Student: A proline stands out at this site on cytochrome c-551, in a loop crowded with other prolines.
The target sequence is MKFKSLMLPTIAAIMACSNVAIAEDVSAMARDKGCLACHGVDKKIVGPVLTDIAAKYKGDAGAADALAAKVKTGGKGVWGPIPMPPNAALSDDELKKLVSWVLAQ
Our 88-residue starting minibinder is SEEEELMMRVMELFQEAAQRSSRLLEEAAEVLSLLGELYEQGHPGILRIMREIHSRMREAFRPGSPEEKDRALEEAMRRAIEELARLQ

In silico complex, binder last:
Amino acid sequence: MKFKSLMLPTIAAIMACSNVAIAEDVSAMARDKGCLACHGVDKKIVGPVLTDIAAKYKGDAGAADALAAKVKTGGKGVWGPIPMPPNAALSDDELKKLVSWVLAQ
Amino acid sequence: SEEEELMMRVMELFQEAAQRSSRLLEEAAEVLSLLGELYEQGHPGILRIMREIHSRMREAFRPGSPEEKDRALEEAMRRAIEELARLQ
């Protein structure tokens, strides 16, 4: 009795299914936190547009920390007479992510 | 100033409402765009306008049911849009 081995090319490429790290959608967080009711990316609503903020702070190594503080505590004067309300409930991690996203616009 | 403080309080309410749904966010943005224009122009009725909008938004947050609250918020915003657009 001849055993014919069927050569099954078992390349079990069980590629470890990459846990495709779900890239966090920071724009969705900005929407979900209500930031986009006041800030358009490139269209004025009531606050400065995000692309203008990014351009103003281009190359400013201290901007991320300064903007995170402003987002948390609120402010006025830099962009005009309309105040920015505080966002005291944002965590430091959320603030860091949001500001980094703004500065990349 | 009283105007700055009230504007901040109005914007806080609209930001809170905007967190509830994409539709409420879009309507809040429209109200704030219109209100912001009047505010920056120094419209002589701005304090009265802001008080009225603030009062209606506070009332719209009162219903306990999420569906009733969202309907009340949408109605308050739609009314604000109509009234503000006539002033532009």

Tutor: That is target P85, which meets M8, M11 and E12 on the binder's first helix. The second helix lies against target L36, A37, I45, V46 and I82. Every structure and binding outcome here is computed, not measured.

Student: Binder M8 rests on target P83 and P85, while Q15 touches target G34 and hydrogen-bonds to N87 and the K33 backbone. Should M8I with Q15R go into affinity maturation?

Tutor: Yes; predicted binding improves, making this mutant the current lead. I8 keeps both prolines. R15 keeps target G34 and N87, but bonds to the backbone of P86 instead of K33. Arginine's reach may suit that loop, though either change could be responsible.

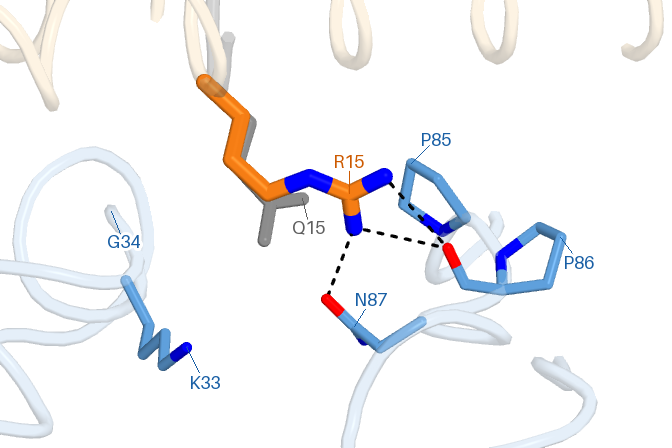
Q15R beside target K33, G34, P86 and N87, with the old side chain gray, the new one orange and the target blue. Only one of the repeated predictions is pictured each time, with dashes for its possible hydrogen bonds; a bond that most other predictions lack is treated as absent in the text.

Student: Binder E12 lies against target P85, and E40 against target P81 and I82. Will the target be bound less tightly after E12Y and E40L?

Tutor: No, about equally tightly in the prediction, so the current lead stays. Y12 only grazes its proline, while L40 keeps both neighbours. Neither negative charge seems essential.

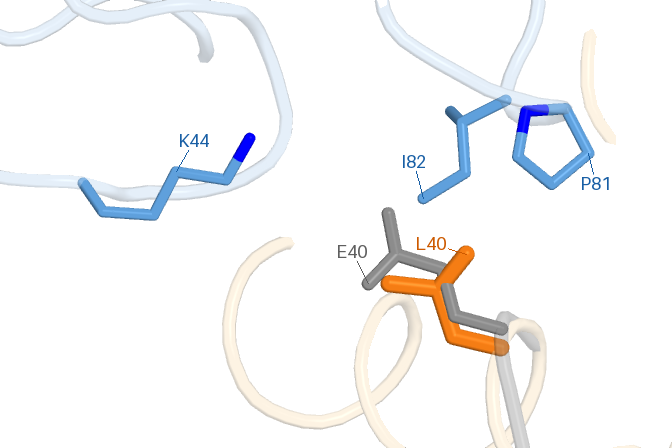
E40L beside target K44, P81 and I82.

Student: Binder M7 sits on target P83, and A18 skims target G34 and A37. What is your estimate for M7F with A18E?

Tutor: They likely impair binding severely. F7 meets target I82 instead. E18 presses against target L36 and A37, bonding to the latter's backbone, while binder L25 and A29 lose contact with that helix. Glutamate may wedge the surfaces apart.

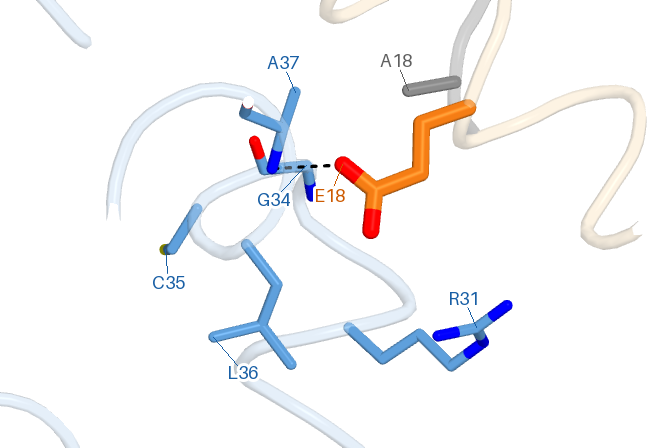
A18E near target R31, G34, L36 and A37.

Student: Binder Q19 bonds to the target's K33 backbone, A29 touches target A37 and I45, and binder Q41 and F61 have no lasting contact. Is the Q19K, A29Q, Q41R, F61A mutant an upgrade or a downgrade?

Tutor: A predicted upgrade, and all four join the current lead. Q29 keeps alanine's contacts and adds a hydrogen bond to the target's L36 backbone. K19 loses its bond but lies along target K33 and G34; R41 and A61 remain off the interface. The new bond plausibly helps, but isn't tested alone.

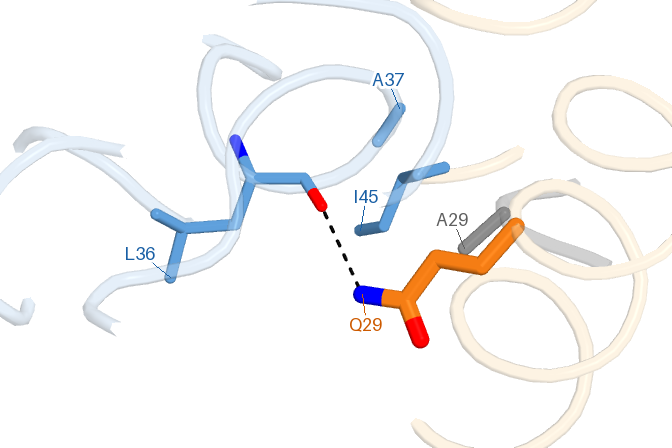
A29Q with target L36, A37 and I45.

Student: Binder E12 touches target P85, F14 brushes target A37, R15 bonds to the proline loop, and R58 has no steady target partner. How would you classify E12R, F14V, R15M and R58E together?

Tutor: Predicted binding is decreased. R12 merely grazes target P85 and P86, and V14 and E58 make no stable contact. M15 meets target C38 and P85 but cannot supply arginine's hydrogen bonds, a likely cost.

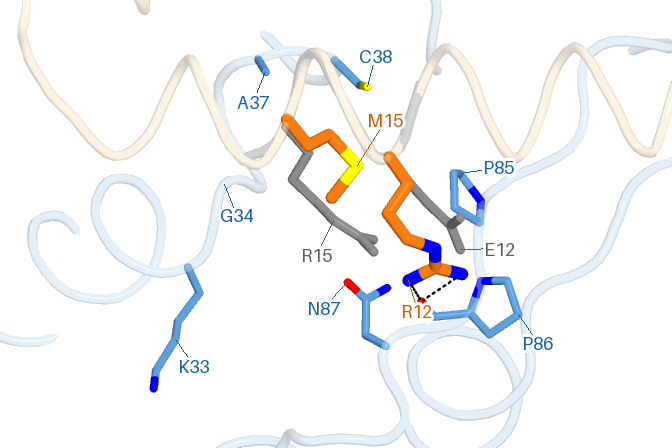
R15M and E12R near target C38, P85, P86 and N87.

Student: Binder G36 sits just within reach of target V46 and I82. If we introduced G36L, and replaced the loop-bonding arginine through R15V, should we expect improvement?

Tutor: No, expect a steep decline. V15 keeps only target G34. The new leucine contacts target V46 and I82, but binder E4, M7 and L25 lose packing. Added bulk may shift the binder, compounding the missing bonds.

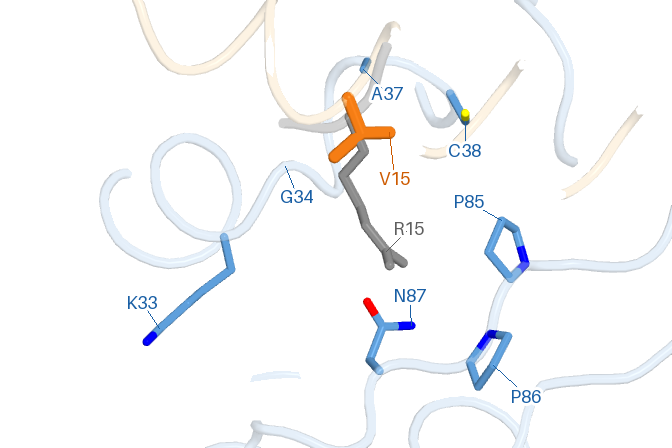
R15V near target G34, P86 and N87.

Student: Binder E3 has no regular target contact, and S33 rests on target I45. Should E3P and S33A go into affinity maturation?

Tutor: Yes; they are predicted to boost binding, and both enter the current lead. P3 stays off the interface and A33 still meets target I45. Alanine favors helices and may suit that nonpolar neighbour, but the unchanged contacts don't explain the gain.

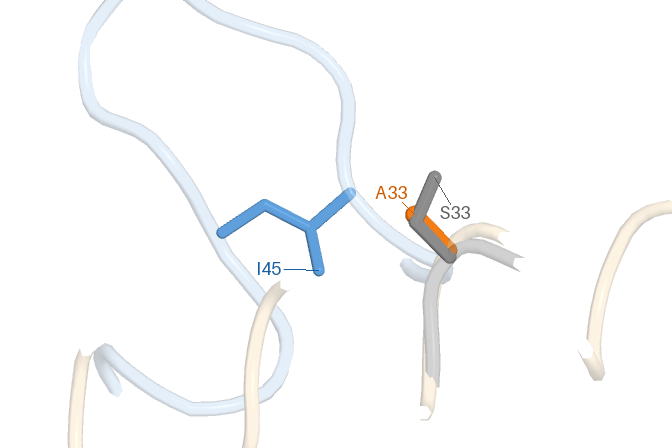
S33A beside target I45.

Student: Binder I8 covers target P83 and P85, and F14 skims target A37. Will I8W with F14Y loosen the hold?

Tutor: Yes, modelled binding is much weaker. Y14 still skims its neighbour, while W8 leaves target P83 for P85 and P86. Tryptophan may be too large for isoleucine's place, though tyrosine's hydroxyl could also matter.

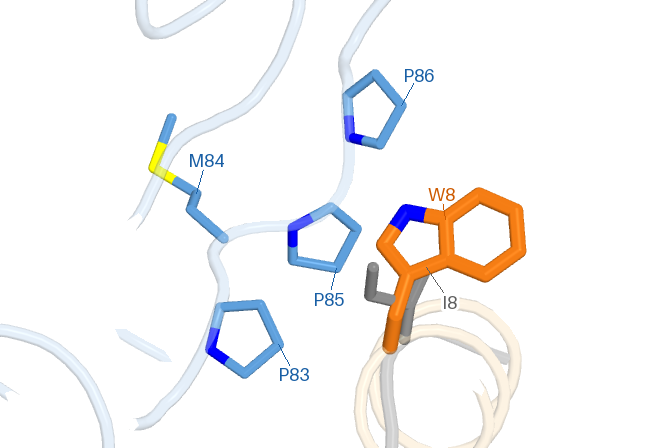
I8W along target P83, M84, P85 and P86.

Student: Binder A18 lightly touches target A37, and L32 sits against target A37 and V46. Would A18F with L32F improve, impair or maintain binding?

Tutor: They are expected to impair it greatly. F18 contacts target G34 and A37, and F32 adds target C38, yet binder M11, E12 and R15 all lose packing. The rings may prop the first helix away.

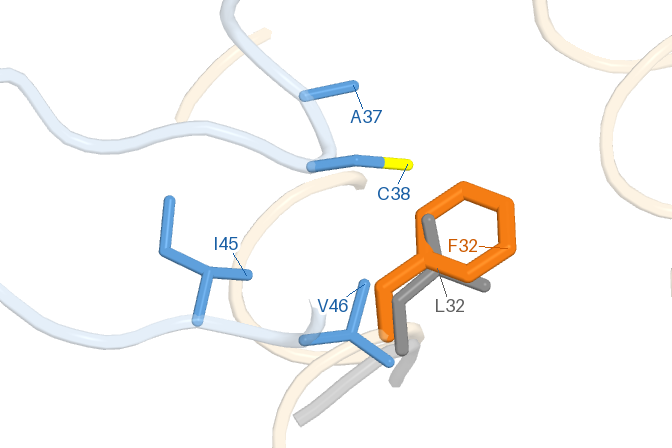
L32F among target A37, C38, I45 and V46.

Student: Binder R15 and Q29 bond to the target's backbone, K19 touches target K33 and G34, and E40 touches target P81 and I82. Is combining R15N, K19R, Q29H and E40D an upgrade or a downgrade?

Tutor: A large predicted downgrade. H29 and D40 preserve their positions' contacts, but N15 and R19 hardly reach the target. Asparagine is probably too short to bond to the loop.

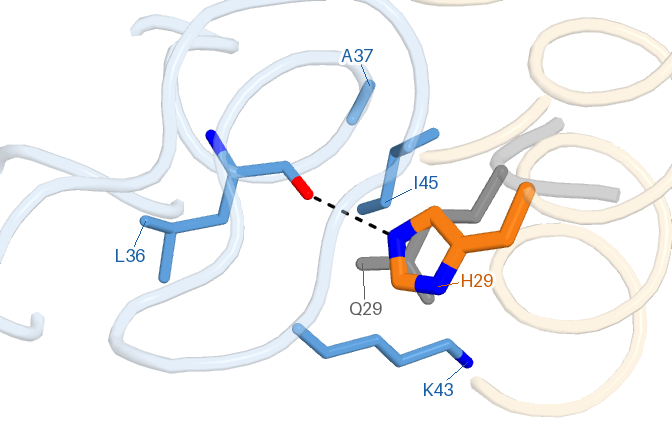
Q29H beside target L36, A37, K43 and I45.

Student: Binder I8 and R15 hold the proline loop, L25 covers target R31, L36 and A37, and L32 meets target A37 and V46. How do you classify I8T, R15L, L25F and L32I together?

Tutor: Computed binding is sharply decreased. T8 loses target P83, and L15 touches target G34 and P85 without hydrogen bonds. F25 keeps the same partners, while I32 trades target A37 for C38. A poorer grip on the loop may be the cause.

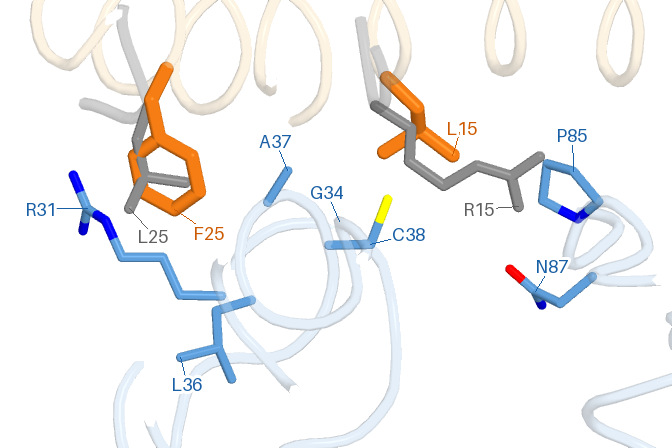
R15L and L25F near target R31, G34, L36, A37 and P85.

Student: Binder M11 bridges target I82 and P85, and Q29 bonds to target L36. Should we expect improvement from M11E with Q29M?

Tutor: No, expect a major decline. E11 loses target I82, and M29 keeps its packing but loses the backbone bond. Placing a charge against that nonpolar patch is probably costly.

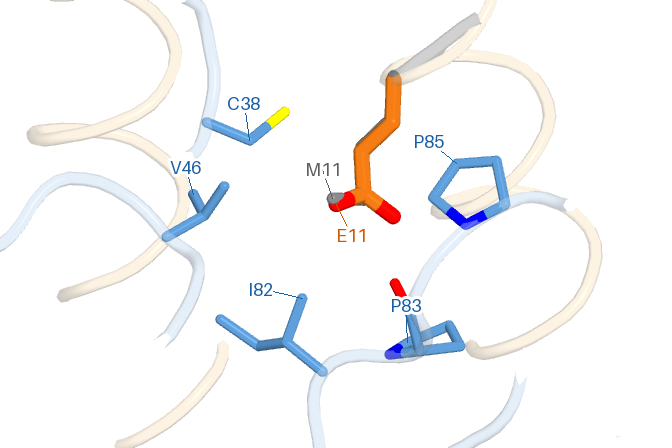
M11E among target C38, V46, I82 and P85.

Student: Binder I8 rests on target P83 and P85, and R15 bonds to target P86 and N87. Do I8M and R15Y belong in affinity maturation?

Tutor: No; they are predicted to undermine binding badly. M8 keeps both prolines. Y15 bonds to target N87 and the K33 backbone, as the starting glutamine does. That hints that the bond to target P86 matters particularly, though it may not explain so large a drop.

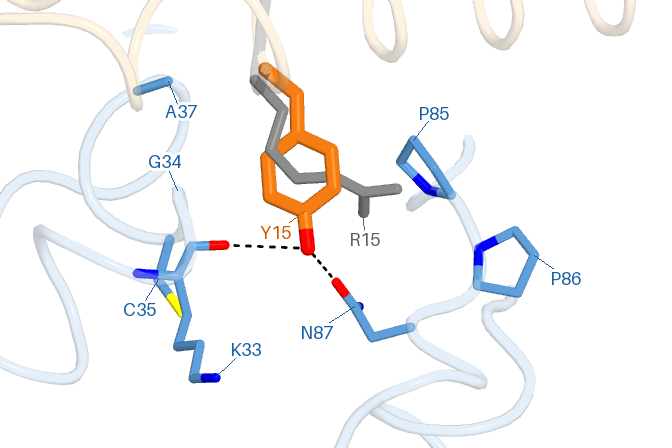
R15Y beside target K33, G34, P86 and N87.

Student: R15M and Q29M replace the side chains bonding to target P86, N87 and L36. Will the target be held less tightly?

Tutor: Yes, less tightly, by prediction. M15 rests on target P85, and M29 on target A37 and I45. Nonpolar contact apparently cannot make up for the missing hydrogen bonds.

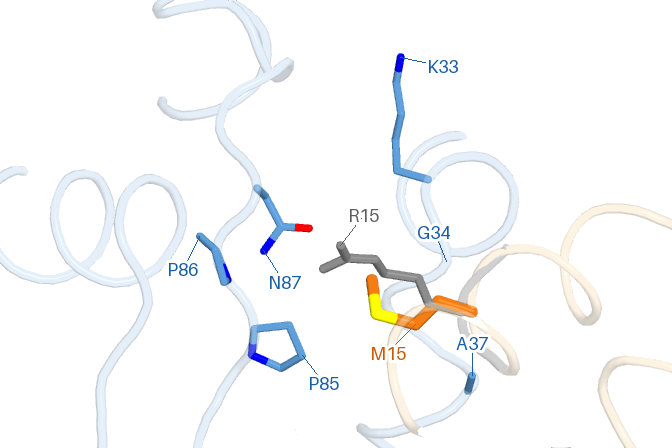
R15M near target G34, P85, P86 and N87.

Student: Binder M11 touches target I82 and P85, and E40 touches target P81 and I82. What is your estimate for M11F with E40L?

Tutor: Expect impaired binding. Both keep their partners, and F11 adds target V46, so the contacts offer no clear explanation. Since E40L appears harmless alongside E12Y, the rigid ring is the likelier culprit.

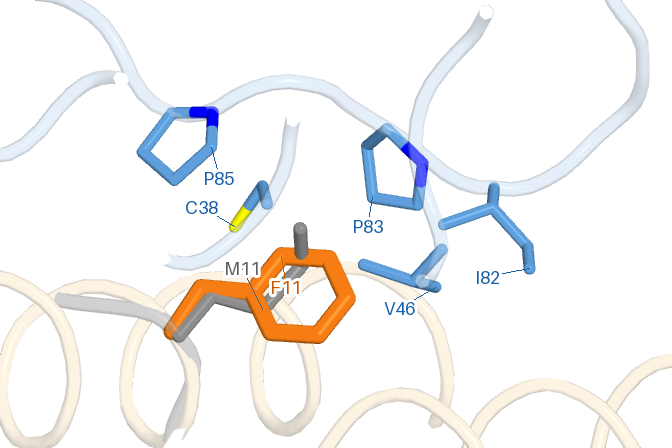
M11F among target V46, I82, P83 and P85.

Student: With binder I8 on target P83 and P85, and Q29 bonded to target L36, is I8K plus Q29M an upgrade or a downgrade?

Tutor: A modelled downgrade. K8 still reaches both prolines. As in the other Q29M mutants, the backbone bond disappears and binder L25 loses target L36, suggesting that glutamine helps seat the second helix.

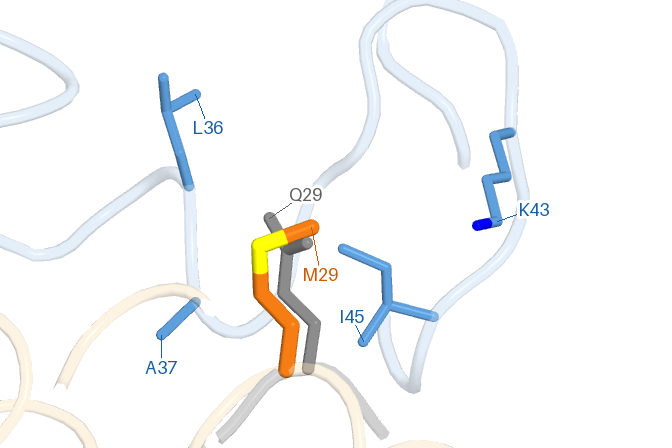
Q29M beside target L36, A37, K43 and I45.

Student: Binder G36 grazes target V46 and I82, and E40 lies on target P81 and I82. Is binding increased, decreased or unchanged by G36I with E40P?

Tutor: Greatly decreased, according to the prediction. The binder's placement is too uncertain to describe new contacts. Isoleucine may crowd the interface, and proline may disrupt the helix.

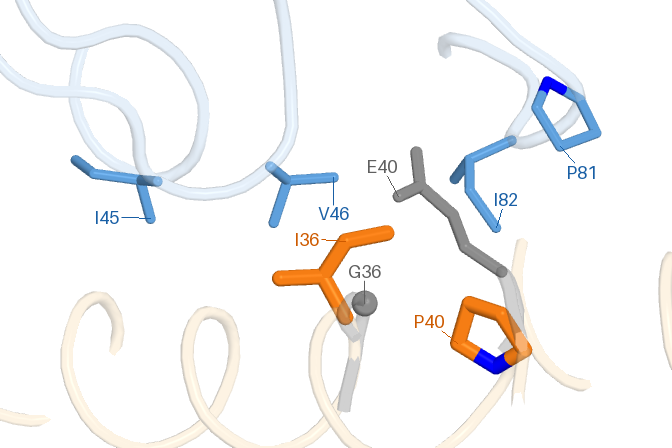
G36I and E40P with target I45, V46, P81 and I82.

Student: Which design comes out best overall?

Tutor: The current lead, carrying E3P, M8I, Q15R, Q19K, A29Q, S33A, Q41R and F61A. It is predicted to bind far better than the start, with a confidently modelled interface.
Its sequence is SEPEELMIRVMELFREAAKRSSRLLEEAQEVLALLGELYERGHPGILRIMREIHSRMREAARPGSPEEKDRALEEAMRRAIEELARLQ

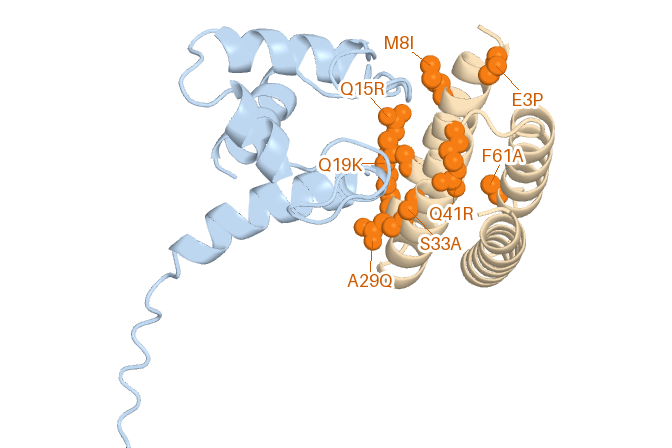
The final complex, with the target pale blue, the binder pale orange and side chains that differ from the start as orange spheres.

Student: So what does this target want from a binder?

Tutor: The predictions favor moderately sized nonpolar side chains on its proline loop: binder I8 on target P83 and P85, and binder M11 on target I82 and P85. Binder L25, L32 and A33 extend that surface over target L36, A37, I45 and V46. They also favor hydrogen-bond donors with enough reach: arginine at binder position 15 for target P86 and N87, and glutamine at 29 for the target's L36 backbone. Binder E4's salt bridge to target K76 and Y39's packing against target P81 and I82 persist, but go untested.

Because the changes come in groups, individual preferences remain inferences. Still, the predictions favor keeping binder positions 18 and 36 small, and avoiding large rings at 8 and 11, negative charge at 11, proline at 40, and replacements that give up the backbone hydrogen bonds from 15 and 29.